Interviewer: The target is a Vibrio protein containing a DNA-directed RNA polymerase subunit alpha C-terminal domain: MKKQYLVSNHSFIQRSIKGLVIPPYAKDIPVSESLFNELKLLYPNILKYKVVEGEETQQSQEPEAEKATQKDALTLVAELELSASVNKALQTAQITEISQLTEMTSEDVIAVKGIAEAGLNEIVAALNAIGLTLKEGE

The starting design is a 63-residue minibinder: SMEEIEELKTALNTTATIIMEIQARLRSGEESPAMRARLKRVLRKEMALYIETEAELEAALNQ

Structure prediction before any mutation:
């Protein structure tokens, strides 16, 4: 487990820093440690800040040849770059991580509101493109 | 409708969480150049979705 740095915006006013947008009324939004500290410096009285107990932040010296050991593992469904309607339907159903998709069968996916056969085919194709599949049905 | 409003609020929170996670990853400096480019494309789409969903919620609340 890692420490979680959480930021809440209890106002209707959008705040931004270096291209980051903190939406109005956002609650307990996880941010990086560096961003957390920057926000506390810039908006100490407007945003709410919490640190949830967890394990140490991983931080290792990286003497490795990074070009030779790149790790580009996708974790978010949004990273699959699905059509806008499919992406929206999955997020509305709170299916946000690729691991959630790989635990679903095709029947589970088609049951999601707003996803039909074409959307299922999109999801299958996107997973296959990164070497993954839906869960085996039946 | 009350159900539509709750669905829109849930969608906004979900999209906001994804946006913040992507922004944090981009600021960390730990992503490869290829992954950074992908995350920037995804971030643009998620922010557009948030804005659209926020507008839908606003319209639903003003009925």
């Amino acid at each position: 487990m890692k420490k979680q740095y959480l930021v809440s915006n209890h106002s209707f006013i959008q705040r931004s820093i270096k291209g980051l947008v903190i939406p109005p009324y956002a609650k307990d939004i996880p941010v990086s440690e560096s961003l957390f500290n920057e926000l506390k410096l810039l908006y100490p009285n407007i945003l709410k800040y919490k640190v949830v107990e967890g394990e140490e932040t991983q931080q290792s010296q990286e003497p490795e040849a990074e070009k030779a050991t790149q790790k580009d593992a996708l974790t978010l469904v949004a990273e699959l770059e699905l059509s806008a309607s499919v992406n929206k339907a999955l997020q509305t159903a709170q299916i946000t991580e690729i691991s959630q998709l790989t635990e679903m069968t095709s029947e589970d996916v088609i049951a999601v509101k707003g996803i039909a056969e074409a959307g299922l085919n999109e999801i299958v194709a996107a997973l296959n493109a990164i070497g993954l599949t839906l869960k085996e049905g039946e | 409708s009350m159900e539509e409003i709750e669905e829109l609020k849930t969608a906004l929170n979900t999209t906001a969480t994804i946006i913040m996670e992507i922004q944090a990853r981009l600021r960390s400096g730990e992503e490869s150049p290829a992954m950074r480019a992908r995350l920037k494309r995804v971030l643009r789409k998620e922010m557009a979705l948030y804005i659209e969903t926020e507008a839908e919620l606003e319209a639903a609340l003003n009925q």

Where do they meet?

Designer: The binder's first helix lies against target residues including Pro23, Leu76, Gln91 and Gln94. Its second runs from the target's Leu74 past Ala78 and Glu81 to Lys88. All structures and binding effects here come from computation, not experiment. Each mutant alters the binder and is compared with the baseline, the best design so far.

Interviewer: True or false: Arg38Trp changes predicted binding very little.

Designer: False; it deteriorates sharply. Arg38, in the second helix, rests against the target's Leu74, near the acidic Glu79 and Glu81. With tryptophan, no reliable complex emerges. A bulky, uncharged ring may fit this acidic edge poorly.

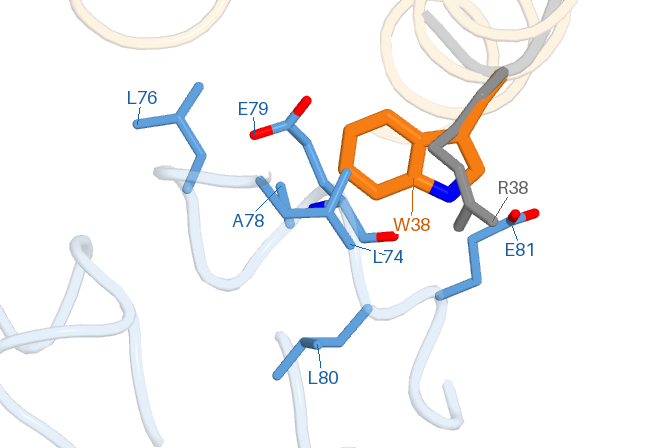
Arg38Trp overlaid on the earlier pose, with the old side chain gray, the new one orange, and target residues including Leu74, Glu79 and Glu81 blue. The close-ups each come from a single predicted structure, whose polar contacts are dashed; the text follows the consensus of the predictions, so the two can differ.

Interviewer: Verdict on Arg38Tyr?

Designer: Strongly detrimental in the prediction. Again the binder finds no convincing placement. A smaller ring with a hydroxyl apparently cannot replace the flexible, positive arginine beside the target's Leu74 either. The starting design remains the baseline.

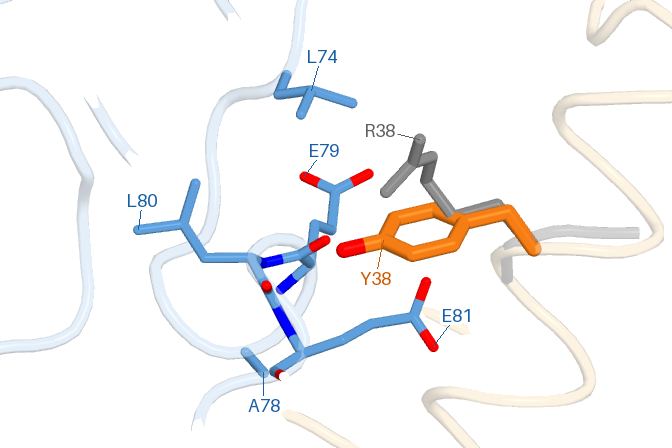
Arg38Tyr overlaid on the earlier pose, near target Leu74, Glu79 and Glu81.

Interviewer: Is Lys45Arg predicted to be the better binder?

Designer: Yes, and it becomes the baseline. Lys45, in the second helix, only grazes the target's Glu81. Arginine lies against that residue and hydrogen-bonds to the backbone of both Glu81 and Leu82. Its broad guanidinium group probably suits this loop's carbonyls better than lysine's amine.

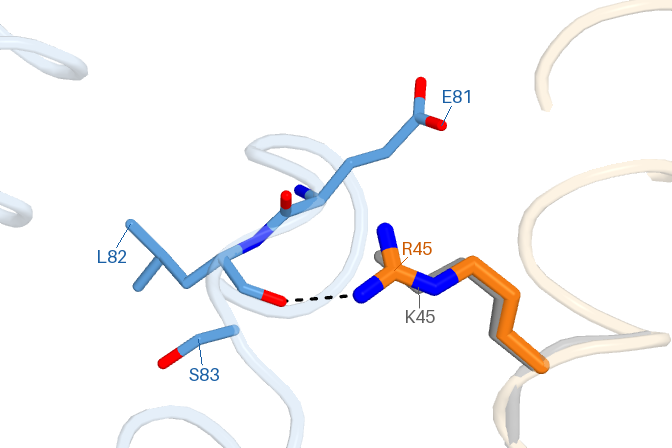
Lys45Arg beside target Glu81, Leu82 and Ser83, with the old binder overlaid on the new pose.

Interviewer: True or false: Thr10Ile + Thr17Met makes little difference to predicted binding.

Designer: False; it improves, and both first-helix substitutions are kept. Ile10 sits against the target's Gln94, as threonine does. Thr17 has no lasting partner, whereas Met17 reaches the target's Pro23. Extra nonpolar contact may help, but neither substitution can be credited alone.

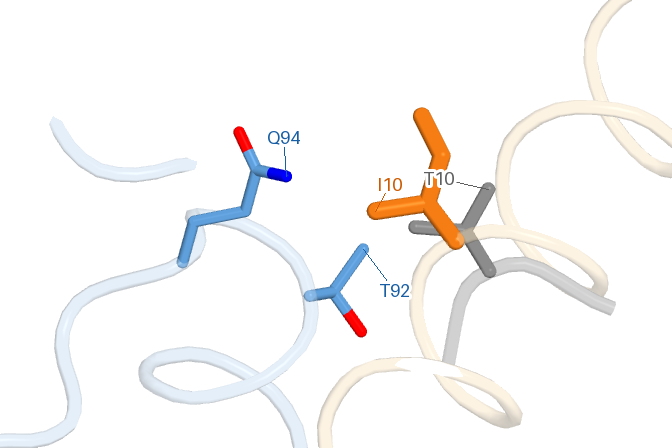
Thr10Ile beside target Thr92 and Gln94.

Interviewer: Verdict on Ala11Leu?

Designer: Predicted beneficial, so it joins the baseline. Ala11, in the first helix, touches the target's Thr92. The binder shifts, and leucine nestles against the target's Lys88 and Gln91. Those polar residues have hydrocarbon stems, which the larger side chain probably covers better.

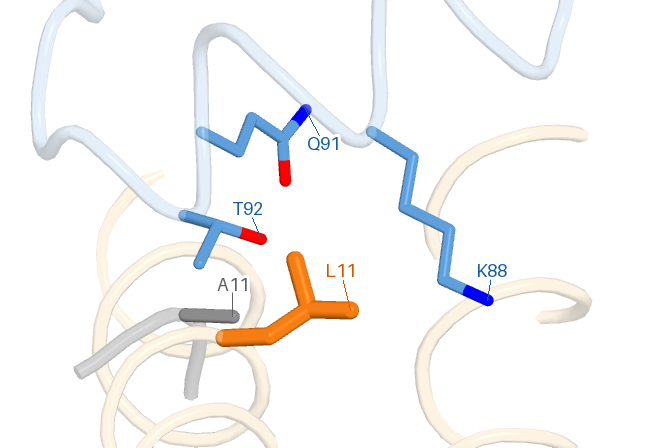
Ala11Leu among target Lys88, Gln91 and Thr92.

Interviewer: Is Gln23Lys + Arg27Lys predicted to bind better?

Designer: No, comparably, so the baseline stands. The pose moves, but neither first-helix position holds a steady contact with the target before or after.

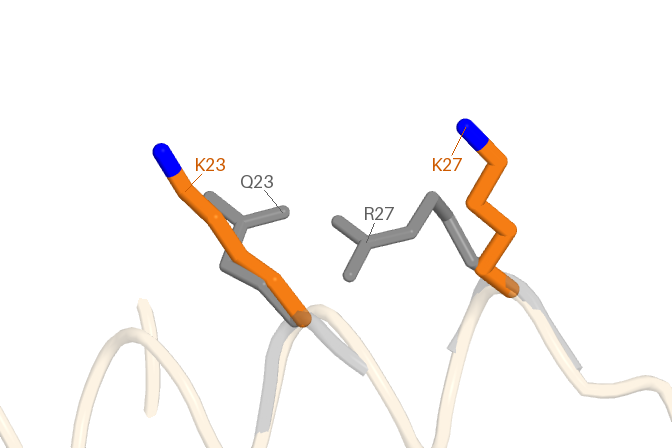
Gln23Lys + Arg27Lys, with the old binder overlaid on the new pose and no target residue close enough to draw.

Interviewer: True or false: Glu46Lys + Leu57Pro barely alters predicted binding.

Designer: False; it becomes far worse, with no dependable pose. Glu46, in the second helix, lies on the target's Ala78 and hydrogen-bonds to Asn87 and Gln91, an arrangement charge reversal could upset. Leu57 has no regular target partner, but proline could distort its helix. Either or both may be responsible.

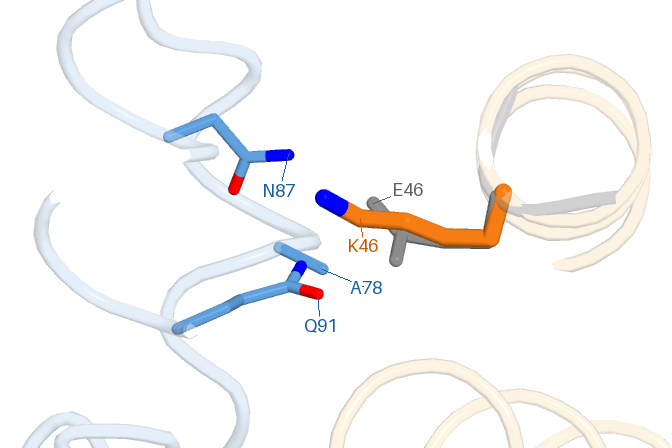
Glu46Lys overlaid on the earlier pose, near target Ala78, Asn87 and Gln91.

Interviewer: Verdict on Asn13Ser?

Designer: Neutral in the prediction, and not kept. Asn13, in the first helix, makes no consistent contact, and serine merely brushes the target's Val21. As the pose shifts, the binder's Met20 leaves the target's Ile29, without an evident net cost.

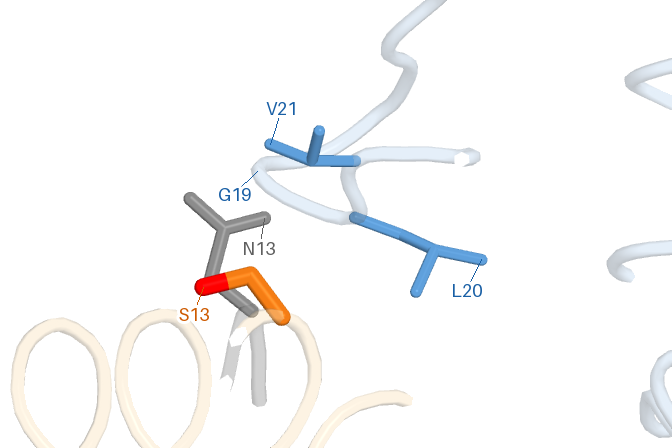
Asn13Ser near target Gly19, Leu20 and Val21.

Interviewer: Is Leu12Met predicted to be the better binder?

Designer: No, about equal, and the baseline stays. Despite a shift in pose, neither side chain at this first-helix position engages the target, so one nonpolar residue seems as good as the other.

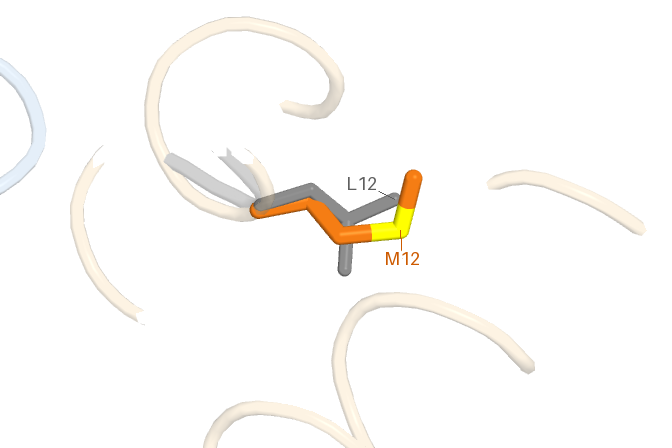
Leu12Met, with the old binder overlaid on the new pose and no target residue within drawing range.

Interviewer: True or false: Arg36Glu changes predicted binding very little.

Designer: True, so it is set aside. This second-helix position has no stable target contact with either charge, which may explain the tolerance. The binder moves, and its Thr14 loses a hydrogen bond to the backbone of the target's Gln91.

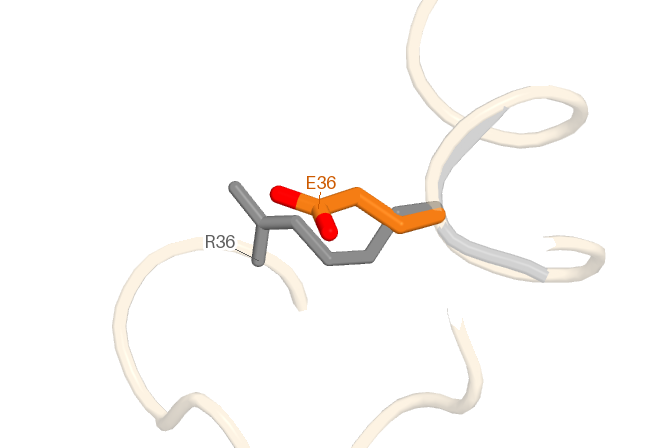
Arg36Glu, with the old binder overlaid on the new pose and no target residue near enough to show.

Interviewer: Verdict on Glu30Asp?

Designer: Predicted neutral, leaving the baseline unchanged. Glu30, in the loop between the helices, sits near the target's similarly negative Glu64. In the shifted pose, aspartate avoids that neighbor but only skims the target's Lys71, apparently too lightly to matter.

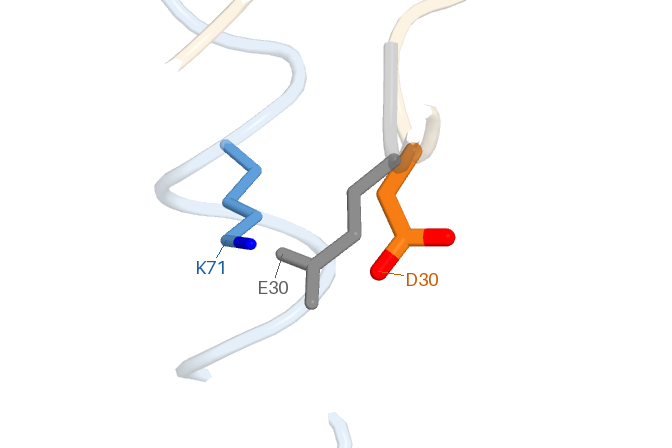
Glu30Asp near target Lys71, with the old binder overlaid on the new pose.

Interviewer: Is Glu31Ala + Arg38Lys predicted to bind better?

Designer: No, comparably, and neither is kept. In the loop, Glu31 has no steady partner, and alanine hardly reaches the target's Asp72. By now, Arg38 both touches the target's Leu74 and forms a salt bridge with Glu81. Lysine preserves these and adds packing and a backbone hydrogen bond at the target's Glu79. The pose shifts, and the binder's Ser32 gains a backbone hydrogen bond to Asp72. Set against the aromatic mutants, this suggests position 38 needs a long, positive side chain.

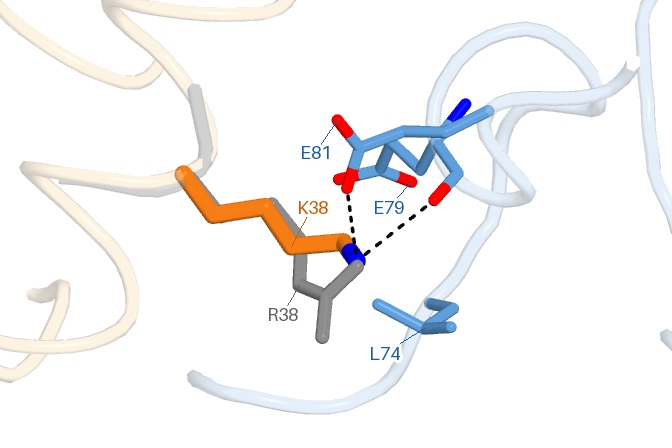
Arg38Lys beside target Leu74, Glu79 and Glu81, with the old binder overlaid on the new pose.

Interviewer: True or false: Glu21Lys leaves predicted binding much the same.

Designer: True, and the baseline holds. Both side chains lie against the target's Leu76 from the first helix. With some movement of the binder, lysine turns a like-charge approach to the target's Glu97 into a salt bridge. That brings no clear gain, perhaps because water competes for such pairs.

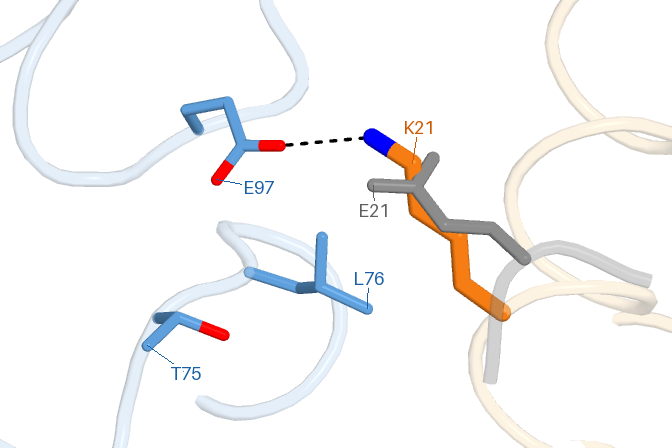
Glu21Lys near target Thr75, Leu76 and Glu97.

Interviewer: Verdict on Val42Asp?

Designer: Severely detrimental in the prediction, so valine stays. From the second helix, Val42 fits against the target's Ala78 and Glu81, while the aspartate mutant yields no trustworthy complex. It probably sacrifices nonpolar packing and forces a negative charge against that glutamate.

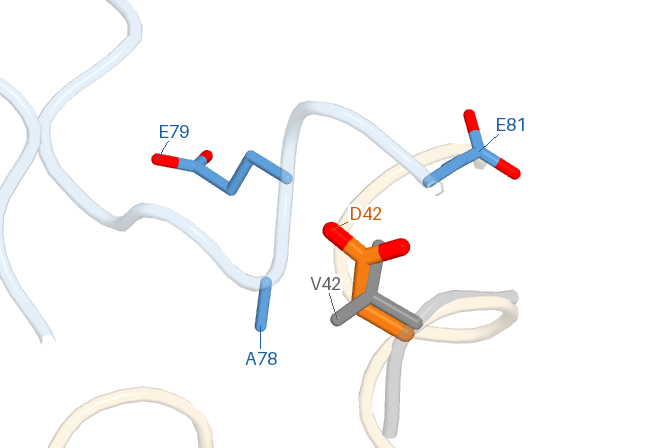
Val42Asp overlaid on the earlier pose, near target Ala78, Glu79 and Glu81.

Interviewer: Is Arg38Asn + Leu57Val predicted to be the better binder?

Designer: No, far worse, and it is dropped. Short, neutral asparagine loses the salt bridge to the target's Glu81 and only grazes Leu74 and Glu79. The binder shifts, and its Met20 leaves the target's Pro23, Ala26 and Ile29. Position 57 has no steady target contact either way. That makes Arg38Asn the likelier cause, though the pair cannot be separated.

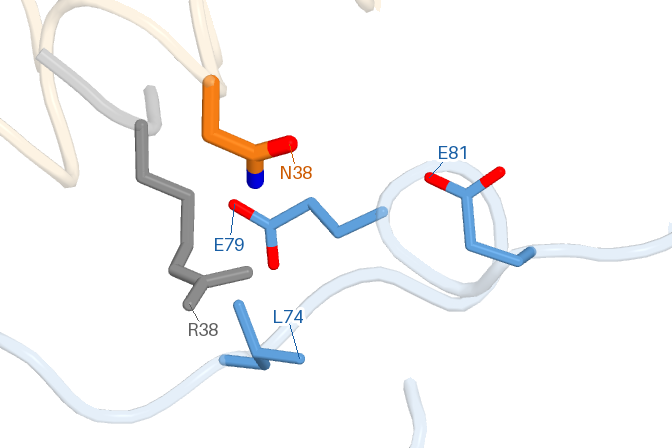
Arg38Asn near target Leu74, Glu79 and Glu81.

Interviewer: True or false: Glu31Asp has little effect on predicted binding.

Designer: False; it improves, giving a new baseline. The residue's own contacts don't explain this, since the loop's unpartnered glutamate becomes an aspartate near the target's negative Asp72. The benefit may come from the shifted pose. Binder Met20 meets target Ile22, binder Arg25 hydrogen-bonds to the backbone of target Ala73, and binder Ser32 gains a backbone hydrogen bond to target Asp72. Meanwhile, the binder's Thr14 loses its bond to the target's Gln91 backbone, and its Met20 and Arg38 leave the target's Ala26 and Leu74, respectively.

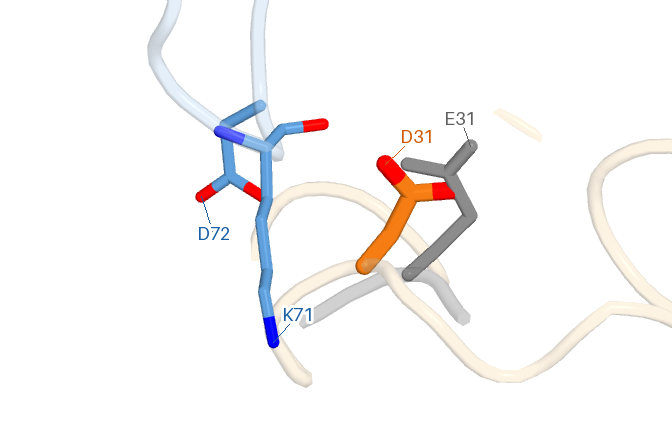
Glu31Asp near target Lys71 and Asp72, with the old binder overlaid on the new pose.

Interviewer: Verdict on Arg25Phe?

Designer: Predicted neutral, so arginine stays. From the first helix, Arg25 hydrogen-bonds to the target's backbone at Lys71 and Ala73 and forms a salt bridge with Glu79. Phenylalanine instead presses against the target's Lys71 and Leu76. The pose shifts, with the binder's Met35 gaining contact and its Met20 and Ser32 losing some. The new packing seems roughly to offset the lost polar bonds.

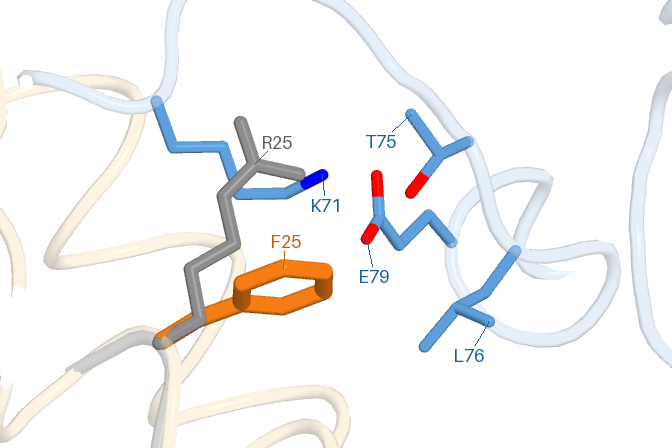
Arg25Phe among target Lys71, Thr75, Leu76 and Glu79, with the old binder overlaid on the new pose.

Interviewer: Which design is best overall?

Designer: The one carrying Thr10Ile + Ala11Leu + Thr17Met + Glu31Asp + Lys45Arg. It is predicted to bind far better than the starting design, with a confidently modelled interface.

Its sequence is: SMEEIEELKILLNTTAMIIMEIQARLRSGEDSPAMRARLKRVLRREMALYIETEAELEAALNQ

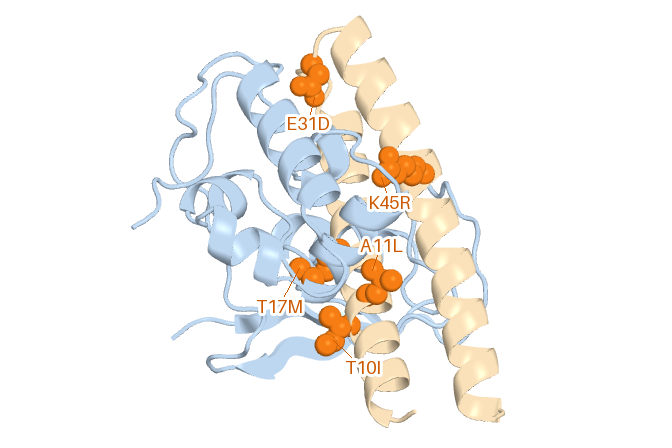
The final complex, with the target pale blue, the binder pale orange and the side chains that differ from the start as orange spheres.

Interviewer: What does this target want from a binder?

Designer: Around the target's Ala78 to Ser83, the predictions favor a long, positive side chain at binder position 38, a small nonpolar one like valine at 42, and arginine at 45 to reach the backbone. They support keeping the binder's Glu46 against the target's Asn87 and Gln91, though that evidence comes from a double mutant.

On the first helix, they favor leucine at 11 against the target's Lys88 and Gln91, and Ile10 together with Met17, which finally rest on the target's Gln94 and Pro30. In the binder's loop, aspartate beats glutamate at 31, probably indirectly. Binder position 21 accepts either charge, and 25 takes arginine or phenylalanine.

They disfavor aromatics at 38, probably short neutral residues there too, aspartate at 42, and lysine at 46 combined with proline at 57. Substitutions that stay out of contact with the target bring no predicted gain.